# Sequence edits in a helical minibinder against a clostridial ferredoxin

## Target surface and starting design

The binder covered a mostly helical face of a ferredoxin from Clostridia. Much of this face was greasy: Leu28, Leu29 and Leu32 formed one patch, Ala13 and Phe14 a second, and Phe73 and Phe74 a third. Charged target residues, notably Arg25, Arg66 and Glu70, lay between and around them.

Target, ferredoxin: MTMNINEKKALYAFGCPNHQATIQRLRLLTALTPDPRTKKFFLNLIVKLSDDDMESRYTDFYYDVRIEMESTFFKGRKYEP

The starting design was an 84-residue minibinder with three helices. Helix 1 ran from the leucine patch, which it met through Asp3, Ile6, Ile7 and Met10, to the phenylalanines, where Arg21 and Leu25 lay against Phe73 and His24 against Phe74. Helix 3 supplied Pro65, Val68 and Ile72 to the leucines, and Leu71 and Met75 to Phe14.

Starting binder: NSDIDIIIDMIKHAIDRIERRIKHLKKRPDDDETRKKIRKLKPLRKELIELLDKVKKNPDEEKLPYYVQQLIIRMMFLELPLVQ

Folding the sequences together gives this model.
């Protein structure tokens, strides 16, 4: 499964390690946001997360996203052993 | 109400993420870039704490669209996980 940077930002900002809880959060955000582009963005993210094999892989994927997003935030200070 | 609980959990997680960033930034050398990032994050943290307090004090389903809109606005303009 491939997610772009904005989808990863949204998952990092609003998601959690639990697959169904993350989908519930995204459905609530989708239902209540008035902006149609934001609604479509969240709907497309829900579709990607609802792929048949995602439930079993989701928690590992979520922590990979979290590591990537937190590492990218700190990239401005390169330090090599 | 499960919707209110979901919103409370999302706000708590957002606050936790911001607090972790501020903590990590404070461990770094004190330069202009680090100060700029902290100056953007501190007001956002304060606004989310105020939002959390509002939701807890007035857990009214009629206000859910307002609470969610406030959460989305603040998080979509946040510099997570990139500086823009």
């Amino acid at each position: 499964m491939t997610m772009n940077i904005n989808e990863k930002k949204a998952l990092y900002a609003f998601g959690c390690p639990n697959h169904q809880a993350t989908i519930q959060r995204l459905r609530l955000l989708t239902a209540l946001t008035p902006d149609p582009r934001t609604k479509k963005f969240f709907l497309n993210l829900i579709v990607k997360l609802s792929d048949d094999d995602m439930e079993s892989r989701y928690t590992d994927f979520y922590y990979d996203v979290r590591i990537e997003m937190e590492s990218t935030f700190f990239k401005g200070r390169k330090y090599e052993p | 109400n499960s919707d209110i609980d979901i919103i409370i959990d999302m706000i708590k997680h957002a606050i936790d993420r911001i607090e972790r960033r501020i903590k990590h930034l404070k461990k770094r050398p004190d330069d202009d870039e680090t100060r700029k990032k902290i100056r953007k994050l501190k007001p956002l943290r304060k606004e989310l704490i105020e939002l959390l307090d509002k939701v807890k004090k007035n857990p009214d389903e009629e206000k859910l669209p307002y609470y969610v809109q406030q959460l989305i606005i603040r998080m979509m303009f946040l510099e997570l996980p990139l500086v823009q």

Every structure and every effect on binding described here was computed with a structure prediction model; nothing was measured. Each variant was built on the template, meaning the best design so far, and replaced it only if predicted to bind better.

## P29M

Binding of this binder to the target, given P29M, was predicted to stay level, and the template was kept. Residue 29 sits in the loop after helix 1. Neither the binder's proline nor the methionine that replaced it made a steady contact with the target. A larger nonpolar side chain probably had little to act on here.

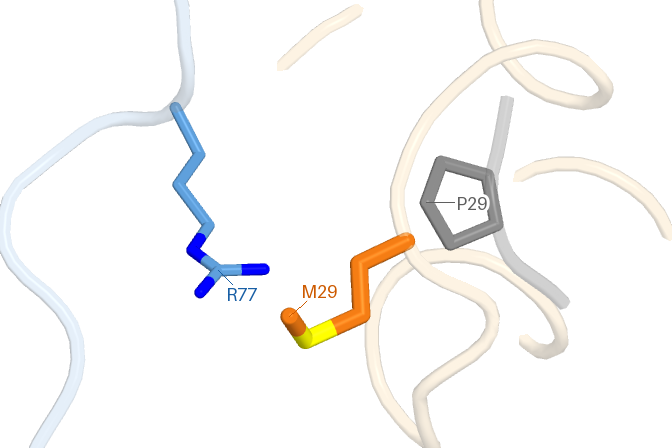
Close-up of P29M in the binder, with target residue Arg77 drawn. These views use one predicted model apiece and draw its polar contacts as dashes; a bond that most other predictions lack is treated as absent in the text.

## R21L and R28M

With R21L and R28M together, the binder was expected to bind more tightly, and this variant became the template. On helix 1, Arg21 had rested against target Phe73; Leu21 touched both Phe73 and Phe74. In the following loop, Arg28 had made only marginal contact with Phe74 and Gly76, whereas Met28 sat firmly against Phe74. Binder Leu25 also reached Phe74, and Lys37 and Leu41 on helix 2 gained contacts with Phe73. Nonpolar side chains plausibly suit this aromatic patch better than arginine, though the two edits were not separated.

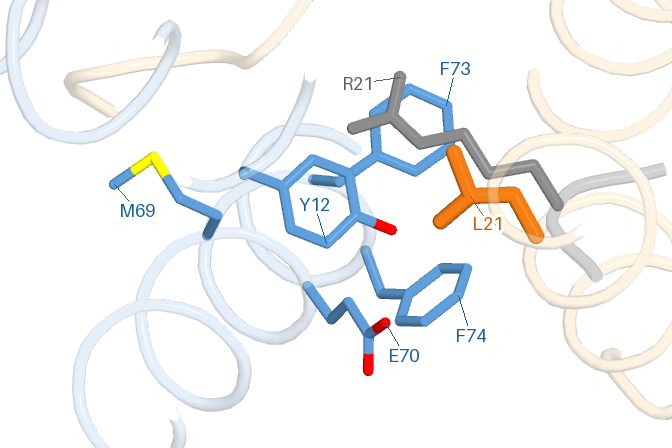
Close-up of R21L in the binder, with target residues Tyr12, Met69, Glu70, Phe73 and Phe74 drawn.

## L71D and M76F

The modelled interface of the variant carrying L71D and M76F was likely worse than that of the template, which was kept. Both positions lie on helix 3, and both had touched target Phe14. Phe76 preserved that contact; Asp71 lost it. Binder Asp9 gained a salt bridge with Arg25, but His13 lost its contacts with Gly15 and Cys16. A charged aspartate is a poor match for an aromatic ring, which may explain the loss, although M76F was present too.

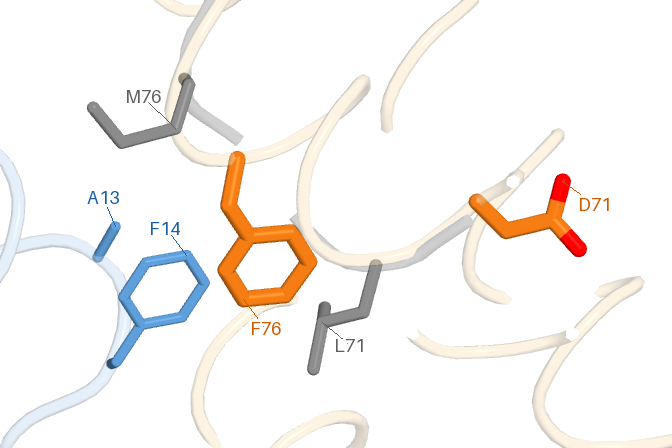
Close-up of L71D and M76F in the binder, with target residues Ala13 and Phe14 drawn.

## I6M and L82S

All told, the variant with I6M and L82S was predicted to bind the target no differently, so the template stayed. On helix 1, Met6 kept all of Ile6's contacts, with Gln24, Arg25 and Leu28. Near the end of helix 3, Leu82 gave up its contact with target Ile5, and Ser82 only grazed Thr72. Isoleucine and methionine are both nonpolar, which probably let residue 6 serve equally well in either form.

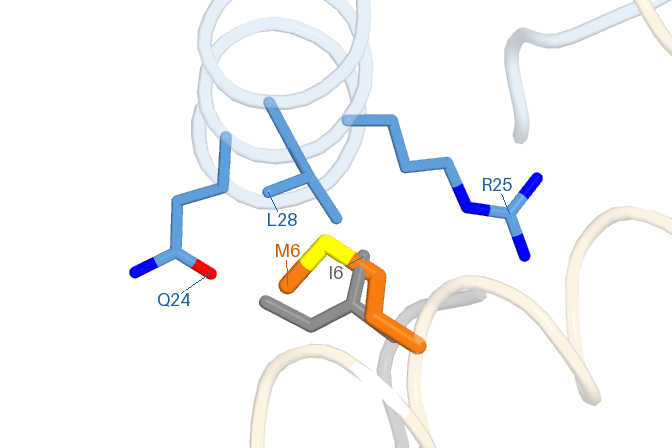
Close-up of I6M in the binder, with target residues Gln24, Arg25 and Leu28 drawn.

## Q70E

Given Q70E, the binder would likely bind the target no differently, and the template was unchanged. Residue 70 is on helix 3, but neither glutamine nor glutamate touched the target steadily. Neighboring Gln69 gained a contact with target Pro34. The added negative charge probably had no close partner to help or hinder it.

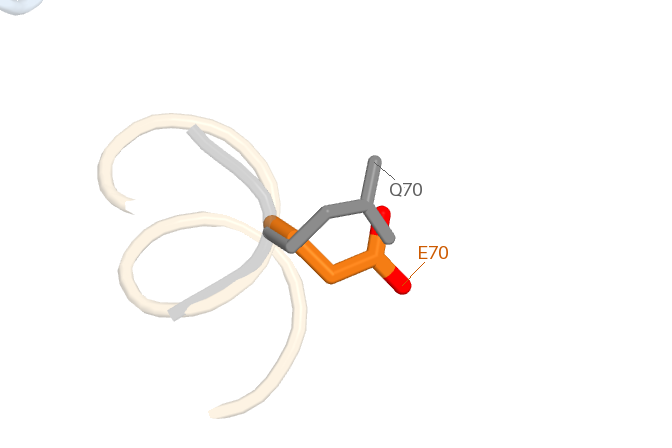
Close-up of Q70E in the binder, where no target residue lies close enough to be drawn.

## E33Q

Adding E33Q to the binder was predicted to make binding no different, and the template was retained. Glu33, on helix 2, had formed a salt bridge with target Arg77. Gln33 carries no charge and made no steady contact at all. The salt bridge therefore seems to have contributed little to the predicted binding.

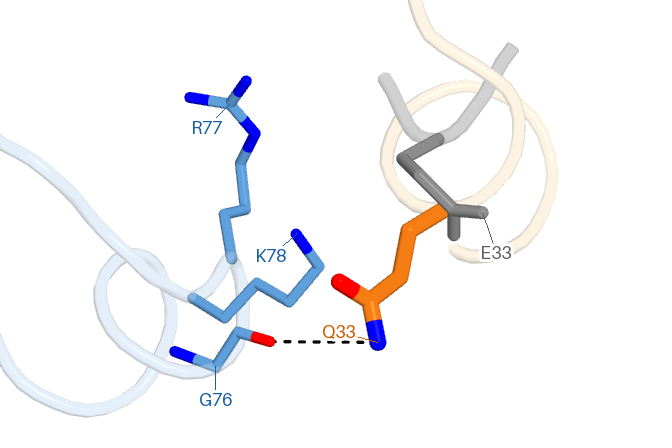
Close-up of E33Q in the binder, with target residues Gly76, Arg77 and Lys78 drawn.

## R20E

Binding to the target, given R20E, was again predicted to stay level, leaving the template in place. Arg20, on helix 1, had stood near target Arg66, two positive charges close together. Glu20 removed that like-charge pairing but formed no steady contact of its own. The original repulsion was probably too weak to matter much.

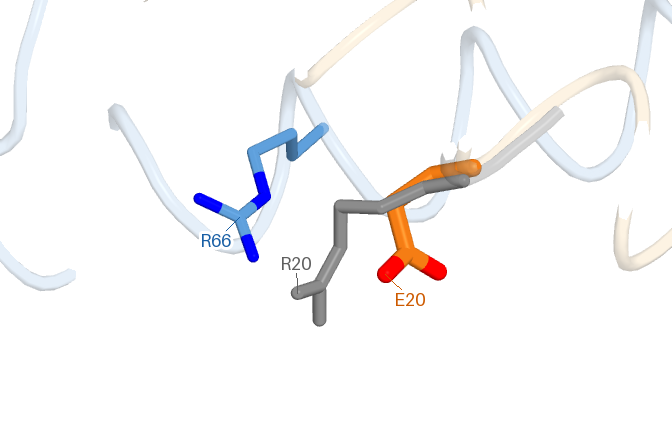
Close-up of R20E in the binder, with target residue Arg66 drawn.

## L64E and L71A

With L64E and L71A, the binder was expected to bind less tightly, and the template was kept. Both residues are on helix 3. Leu64 had only brushed target Leu32, and Glu64 did not touch the target steadily. Leu71 had lain against Phe14, a contact that Ala71 lost. Alanine's small side chain may have left Phe14 poorly covered, but the glutamate could also have contributed.

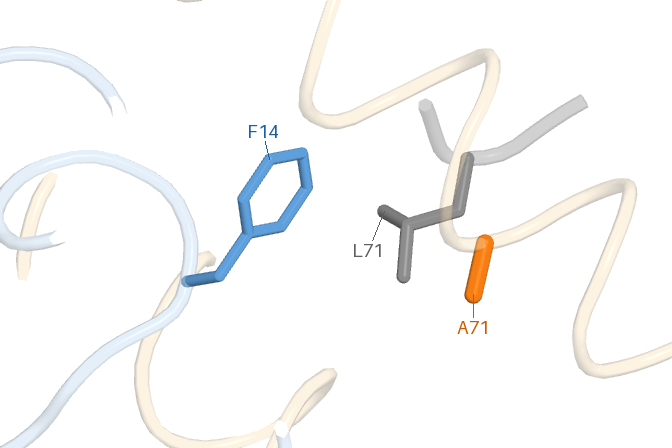
Close-up of L71A in the binder, with target residue Phe14 drawn.

## A14W and Q69W

The modelled interface of the A14W and Q69W variant was likely equal to that of the template, which therefore stood. On helix 1, Ala14 had scarcely met target Ala13; Trp14 contacted Tyr12 and Ala13 and hydrogen-bonded to the backbone of Ala13. On helix 3, Trp69 kept Gln69's neighbor Pro34 and added Asp35. Binder Arg17 also gained hydrogen bonds to Tyr12 and Tyr62. Against this, Pro65 lost Leu32 and Met75 lost Ala13, so gains and losses may have offset one another.

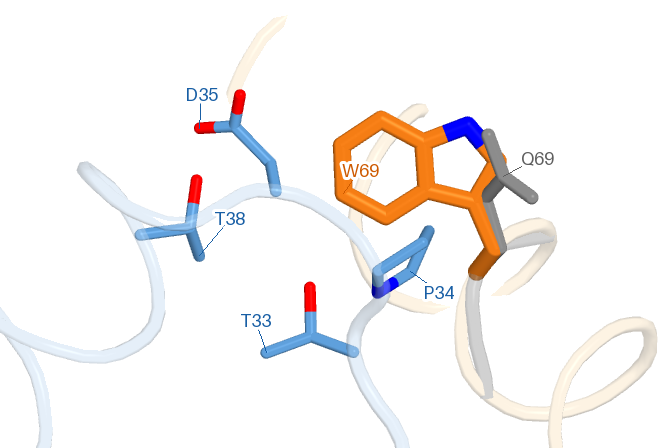
Close-up of Q69W in the binder, with target residues Thr33, Pro34, Asp35 and Thr38 drawn.

## L21Y and L25H

All told, the variant with L21Y and L25H was predicted to bind the target more weakly, and the template was kept. Both leucines, on helix 1, had touched target Phe73 and Phe74. Neither Tyr21 nor His25 made a steady contact, and binder Met28 lost Phe74 as well. The more polar side chains may have been less at home in this aromatic patch. The variant does not show which edit did more harm.

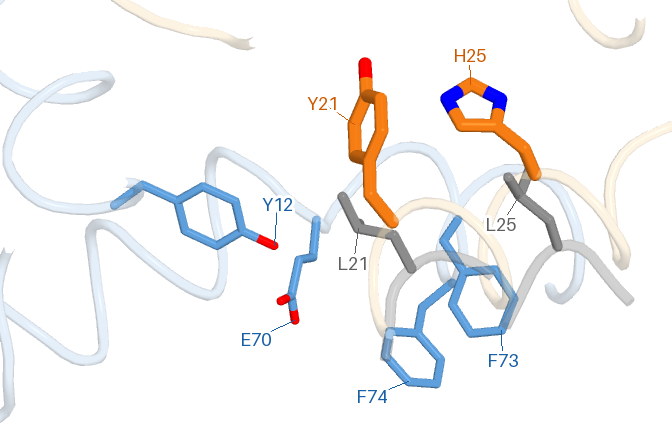
Close-up of L21Y and L25H in the binder, with target residues Tyr12, Glu70, Phe73 and Phe74 drawn.

## M10A and A14P

If given M10A and A14P, the binder would likely bind the target no differently, so the template remained. On helix 1, Met10 had contacted target Arg25 and Leu29; the shorter Ala10 kept only Arg25. Pro14 grazed Ala13 much as Ala14 had. On helix 3, Ile72 also lost Leu29. The remaining contacts do not explain why these losses went unpunished.

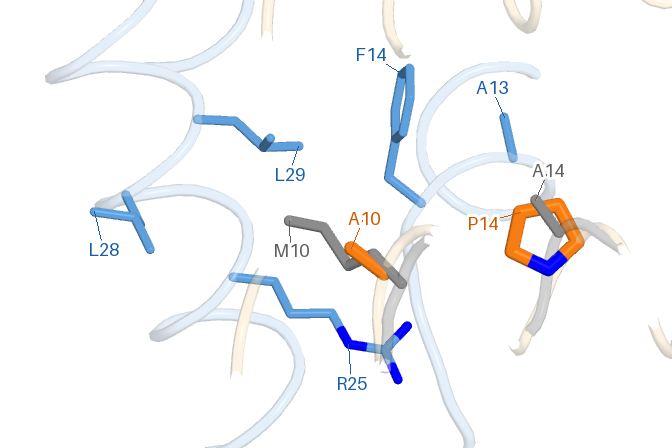
Close-up of M10A and A14P in the binder, with target residues Ala13, Phe14, Arg25, Leu28 and Leu29 drawn.

## D9T and H24R

Adding D9T and H24R to the binder was predicted to make binding tighter, and this variant became the new template. Both edits are on helix 1. Residue 9 made only a marginal contact with target Arg25 as either aspartate or threonine. His24 had rested against Phe74; Arg24 kept that contact and added a salt bridge with Glu70. This pairing of opposite charges is a plausible source of the gain, though D9T was not tested alone.

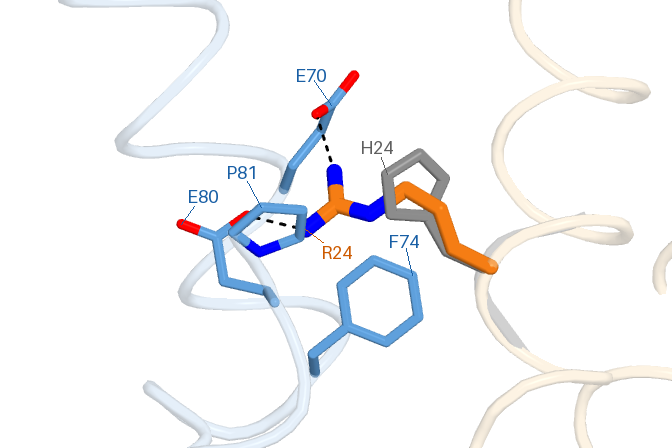
Close-up of H24R in the binder, with target residues Glu70, Phe74, Glu80 and Pro81 drawn.

## R24K

Given R24K, binding to the target was predicted to stay level, and the template kept its arginine. On helix 1, Lys24 preserved both of Arg24's interactions: the salt bridge with target Glu70 and the contact with Phe74. Binder Arg17 gained hydrogen bonds to the backbones of Tyr12 and Gly15. Both side chains are long and positively charged, which probably explains why they were interchangeable here.

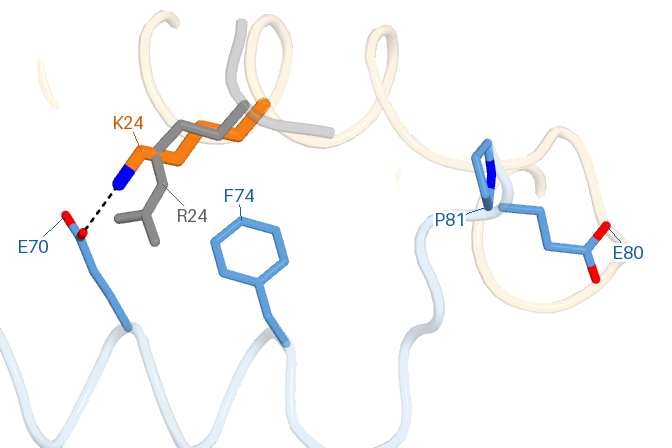
Close-up of R24K in the binder, with target residues Glu70, Phe74, Glu80 and Pro81 drawn.

## D3S and I7L

With D3S and I7L, the binder was expected to bind just as tightly, and no change was carried forward. Asp3 and Ile7, near the start of helix 1, had both lain against target Leu28. Ser3 and Leu7 each met it only marginally. These contacts were probably minor ones, since weakening both left the prediction unmoved.

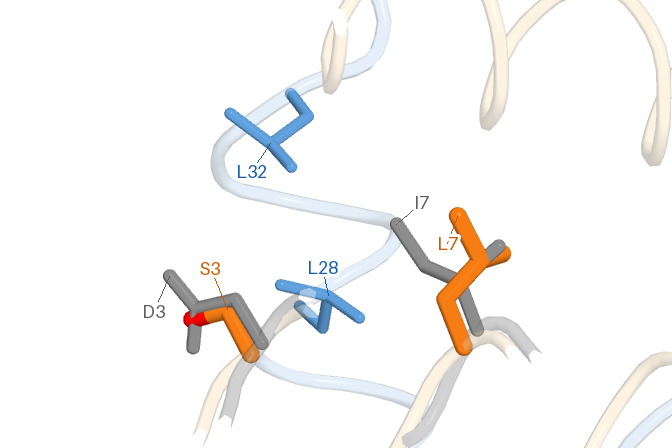
Close-up of D3S and I7L in the binder, with target residues Leu28 and Leu32 drawn.

## L21F and L64M

The modelled interface of the L21F and L64M variant was likely equal to that of the template, which was retained. On helix 1, Phe21 kept Leu21's contacts with target Phe73 and Phe74 and added Glu70. On helix 3, Met64 held on to Leu32, as Leu64 had. However, binder Arg24 lost its salt bridge with Glu70. The larger aromatic side chain may have gained contact at that salt bridge's expense.

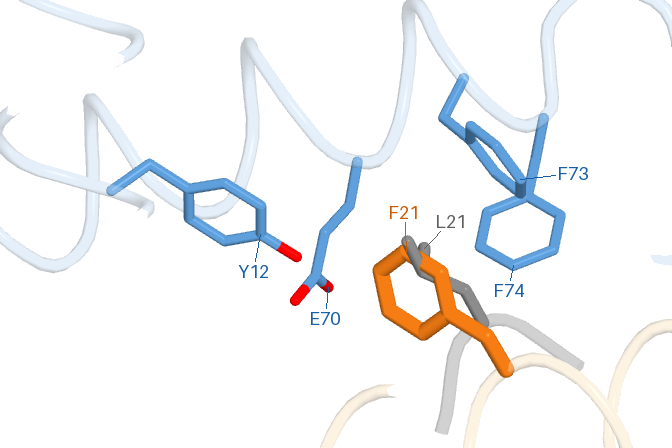
Close-up of L21F in the binder, with target residues Tyr12, Glu70, Phe73 and Phe74 drawn.

## L21M

All told, the L21M variant was predicted to bind the target no differently, and the template kept Leu21. Met21, on helix 1, touched Phe73 and Phe74 just as the leucine had. Binder Arg17 gained hydrogen bonds to the backbones of Tyr12 and Ala13, without a predicted benefit. Both side chains are nonpolar and of similar size, so their equivalence is unsurprising.

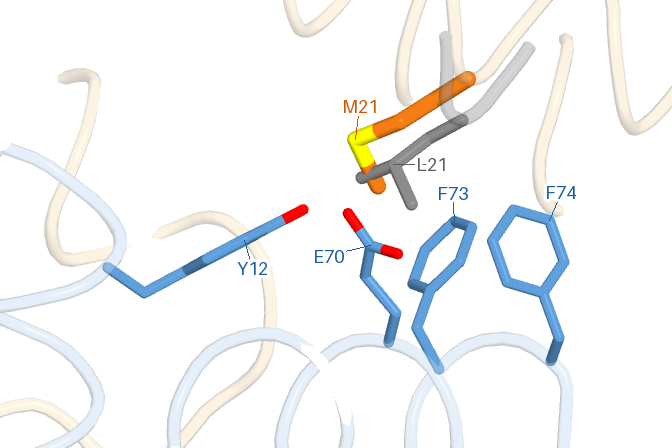
Close-up of L21M in the binder, with target residues Tyr12, Glu70, Phe73 and Phe74 drawn.

## I72T and L78I

Given I72T and L78I, the binder would likely bind the target no differently, and the template remained. Both positions are on helix 3. Ile72 had touched target Leu29, Thr38 and Phe42; the smaller, more polar Thr72 kept only Phe42. Leu78 had met Tyr12, but Ile78 made no steady contact. The contacts alone do not show why these losses cost so little.

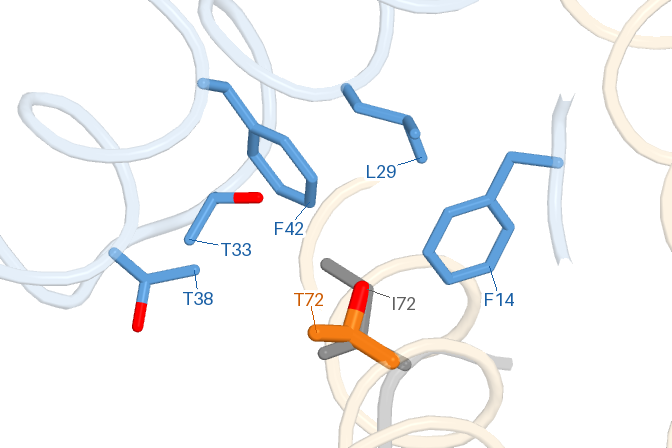
Close-up of I72T in the binder, with target residues Phe14, Leu29, Thr33, Thr38 and Phe42 drawn.

## E79L

Adding E79L to the binder was predicted to make binding tighter, and the variant became the template. Glu79, late on helix 3, had only skimmed target Lys9, and Leu79 made no steady contact itself. Elsewhere, Arg17 gained a hydrogen bond to the backbone of Tyr12, Ile72 gained Phe14, and Leu80 gained Ala13. The improvement may reflect these shifts, but nothing at residue 79 explains it directly.

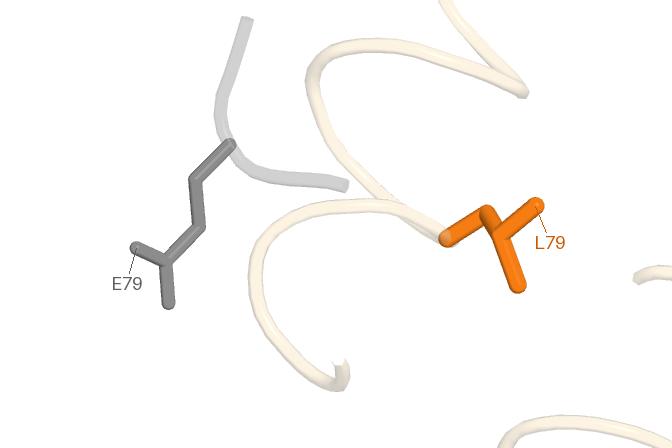
Close-up of E79L, with the old binder laid onto the new pose and no target residue close enough to be drawn.

## Q69L and L82V

Binding to the target, given Q69L and L82V, was predicted to drop, and the template was kept. On helix 3, Gln69 had contacted target Pro34, whereas Leu69 did not touch the target steadily. Val82 kept Leu82's contact with Phe73 and added Thr72, but binder Leu80 lost Ala13. The lost contacts may account for the decline, though the two edits cannot be told apart.

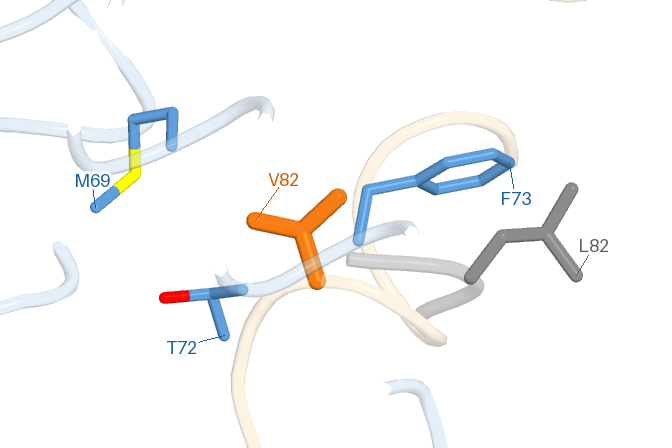
Close-up of L82V, with the old binder laid onto the new pose and target residues Met69, Thr72 and Phe73 drawn.

## Final design

The best design overall was the E79L variant, which carried R21L, R28M, D9T, H24R and E79L. It was predicted to bind far better than the starting design, through a confidently modelled interface.

Final binder: NSDIDIIITMIKHAIDRIERLIKRLKKMPDDDETRKKIRKLKPLRKELIELLDKVKKNPDEEKLPYYVQQLIIRMMFLLLPLVQ

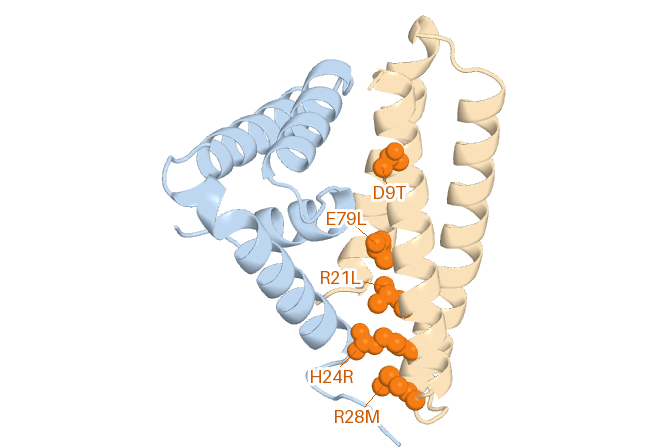
The whole final complex, with the target in pale blue, the binder in pale orange and the side chains that differ from the start as orange spheres.

## What this target wants from a binder

The predictions favor a nonpolar cluster over target Phe73 and Phe74. Position 21 accepted leucine, methionine or phenylalanine, while tyrosine appeared only in a weaker variant that also changed Leu25. Leu25 and Met28 completed the cluster in the final design. Beside it, position 24 favored a long, positively charged side chain, arginine or lysine, that could reach both Glu70 and Phe74.

The leucine patch, met by residues 3, 6, 7 and 10 of helix 1 and by Pro65, Val68 and Ile72 of helix 3, was more forgiving. Methionine served as well as isoleucine at position 6, and several trimmed contacts there carried no predicted cost.

Around Phe14, the predictions advise caution in replacing Leu71: both variants that did so, with aspartate or alanine, were weaker, although each carried a second edit. Leu71 was also not among the final design's steady contacts, so its role remains uncertain. At position 69, glutamine is the safer choice over leucine, again with the doubt of a paired edit; tryptophan was tolerated.

Finally, extra contacts did not guarantee a predicted gain, as A14W with Q69W showed, and the salt bridge from Glu33 to Arg77 proved dispensable. The predictions favor keeping the phenylalanine patch covered with nonpolar side chains, placing positive charge beside Glu70, and avoiding polar replacements where the binder meets aromatic rings.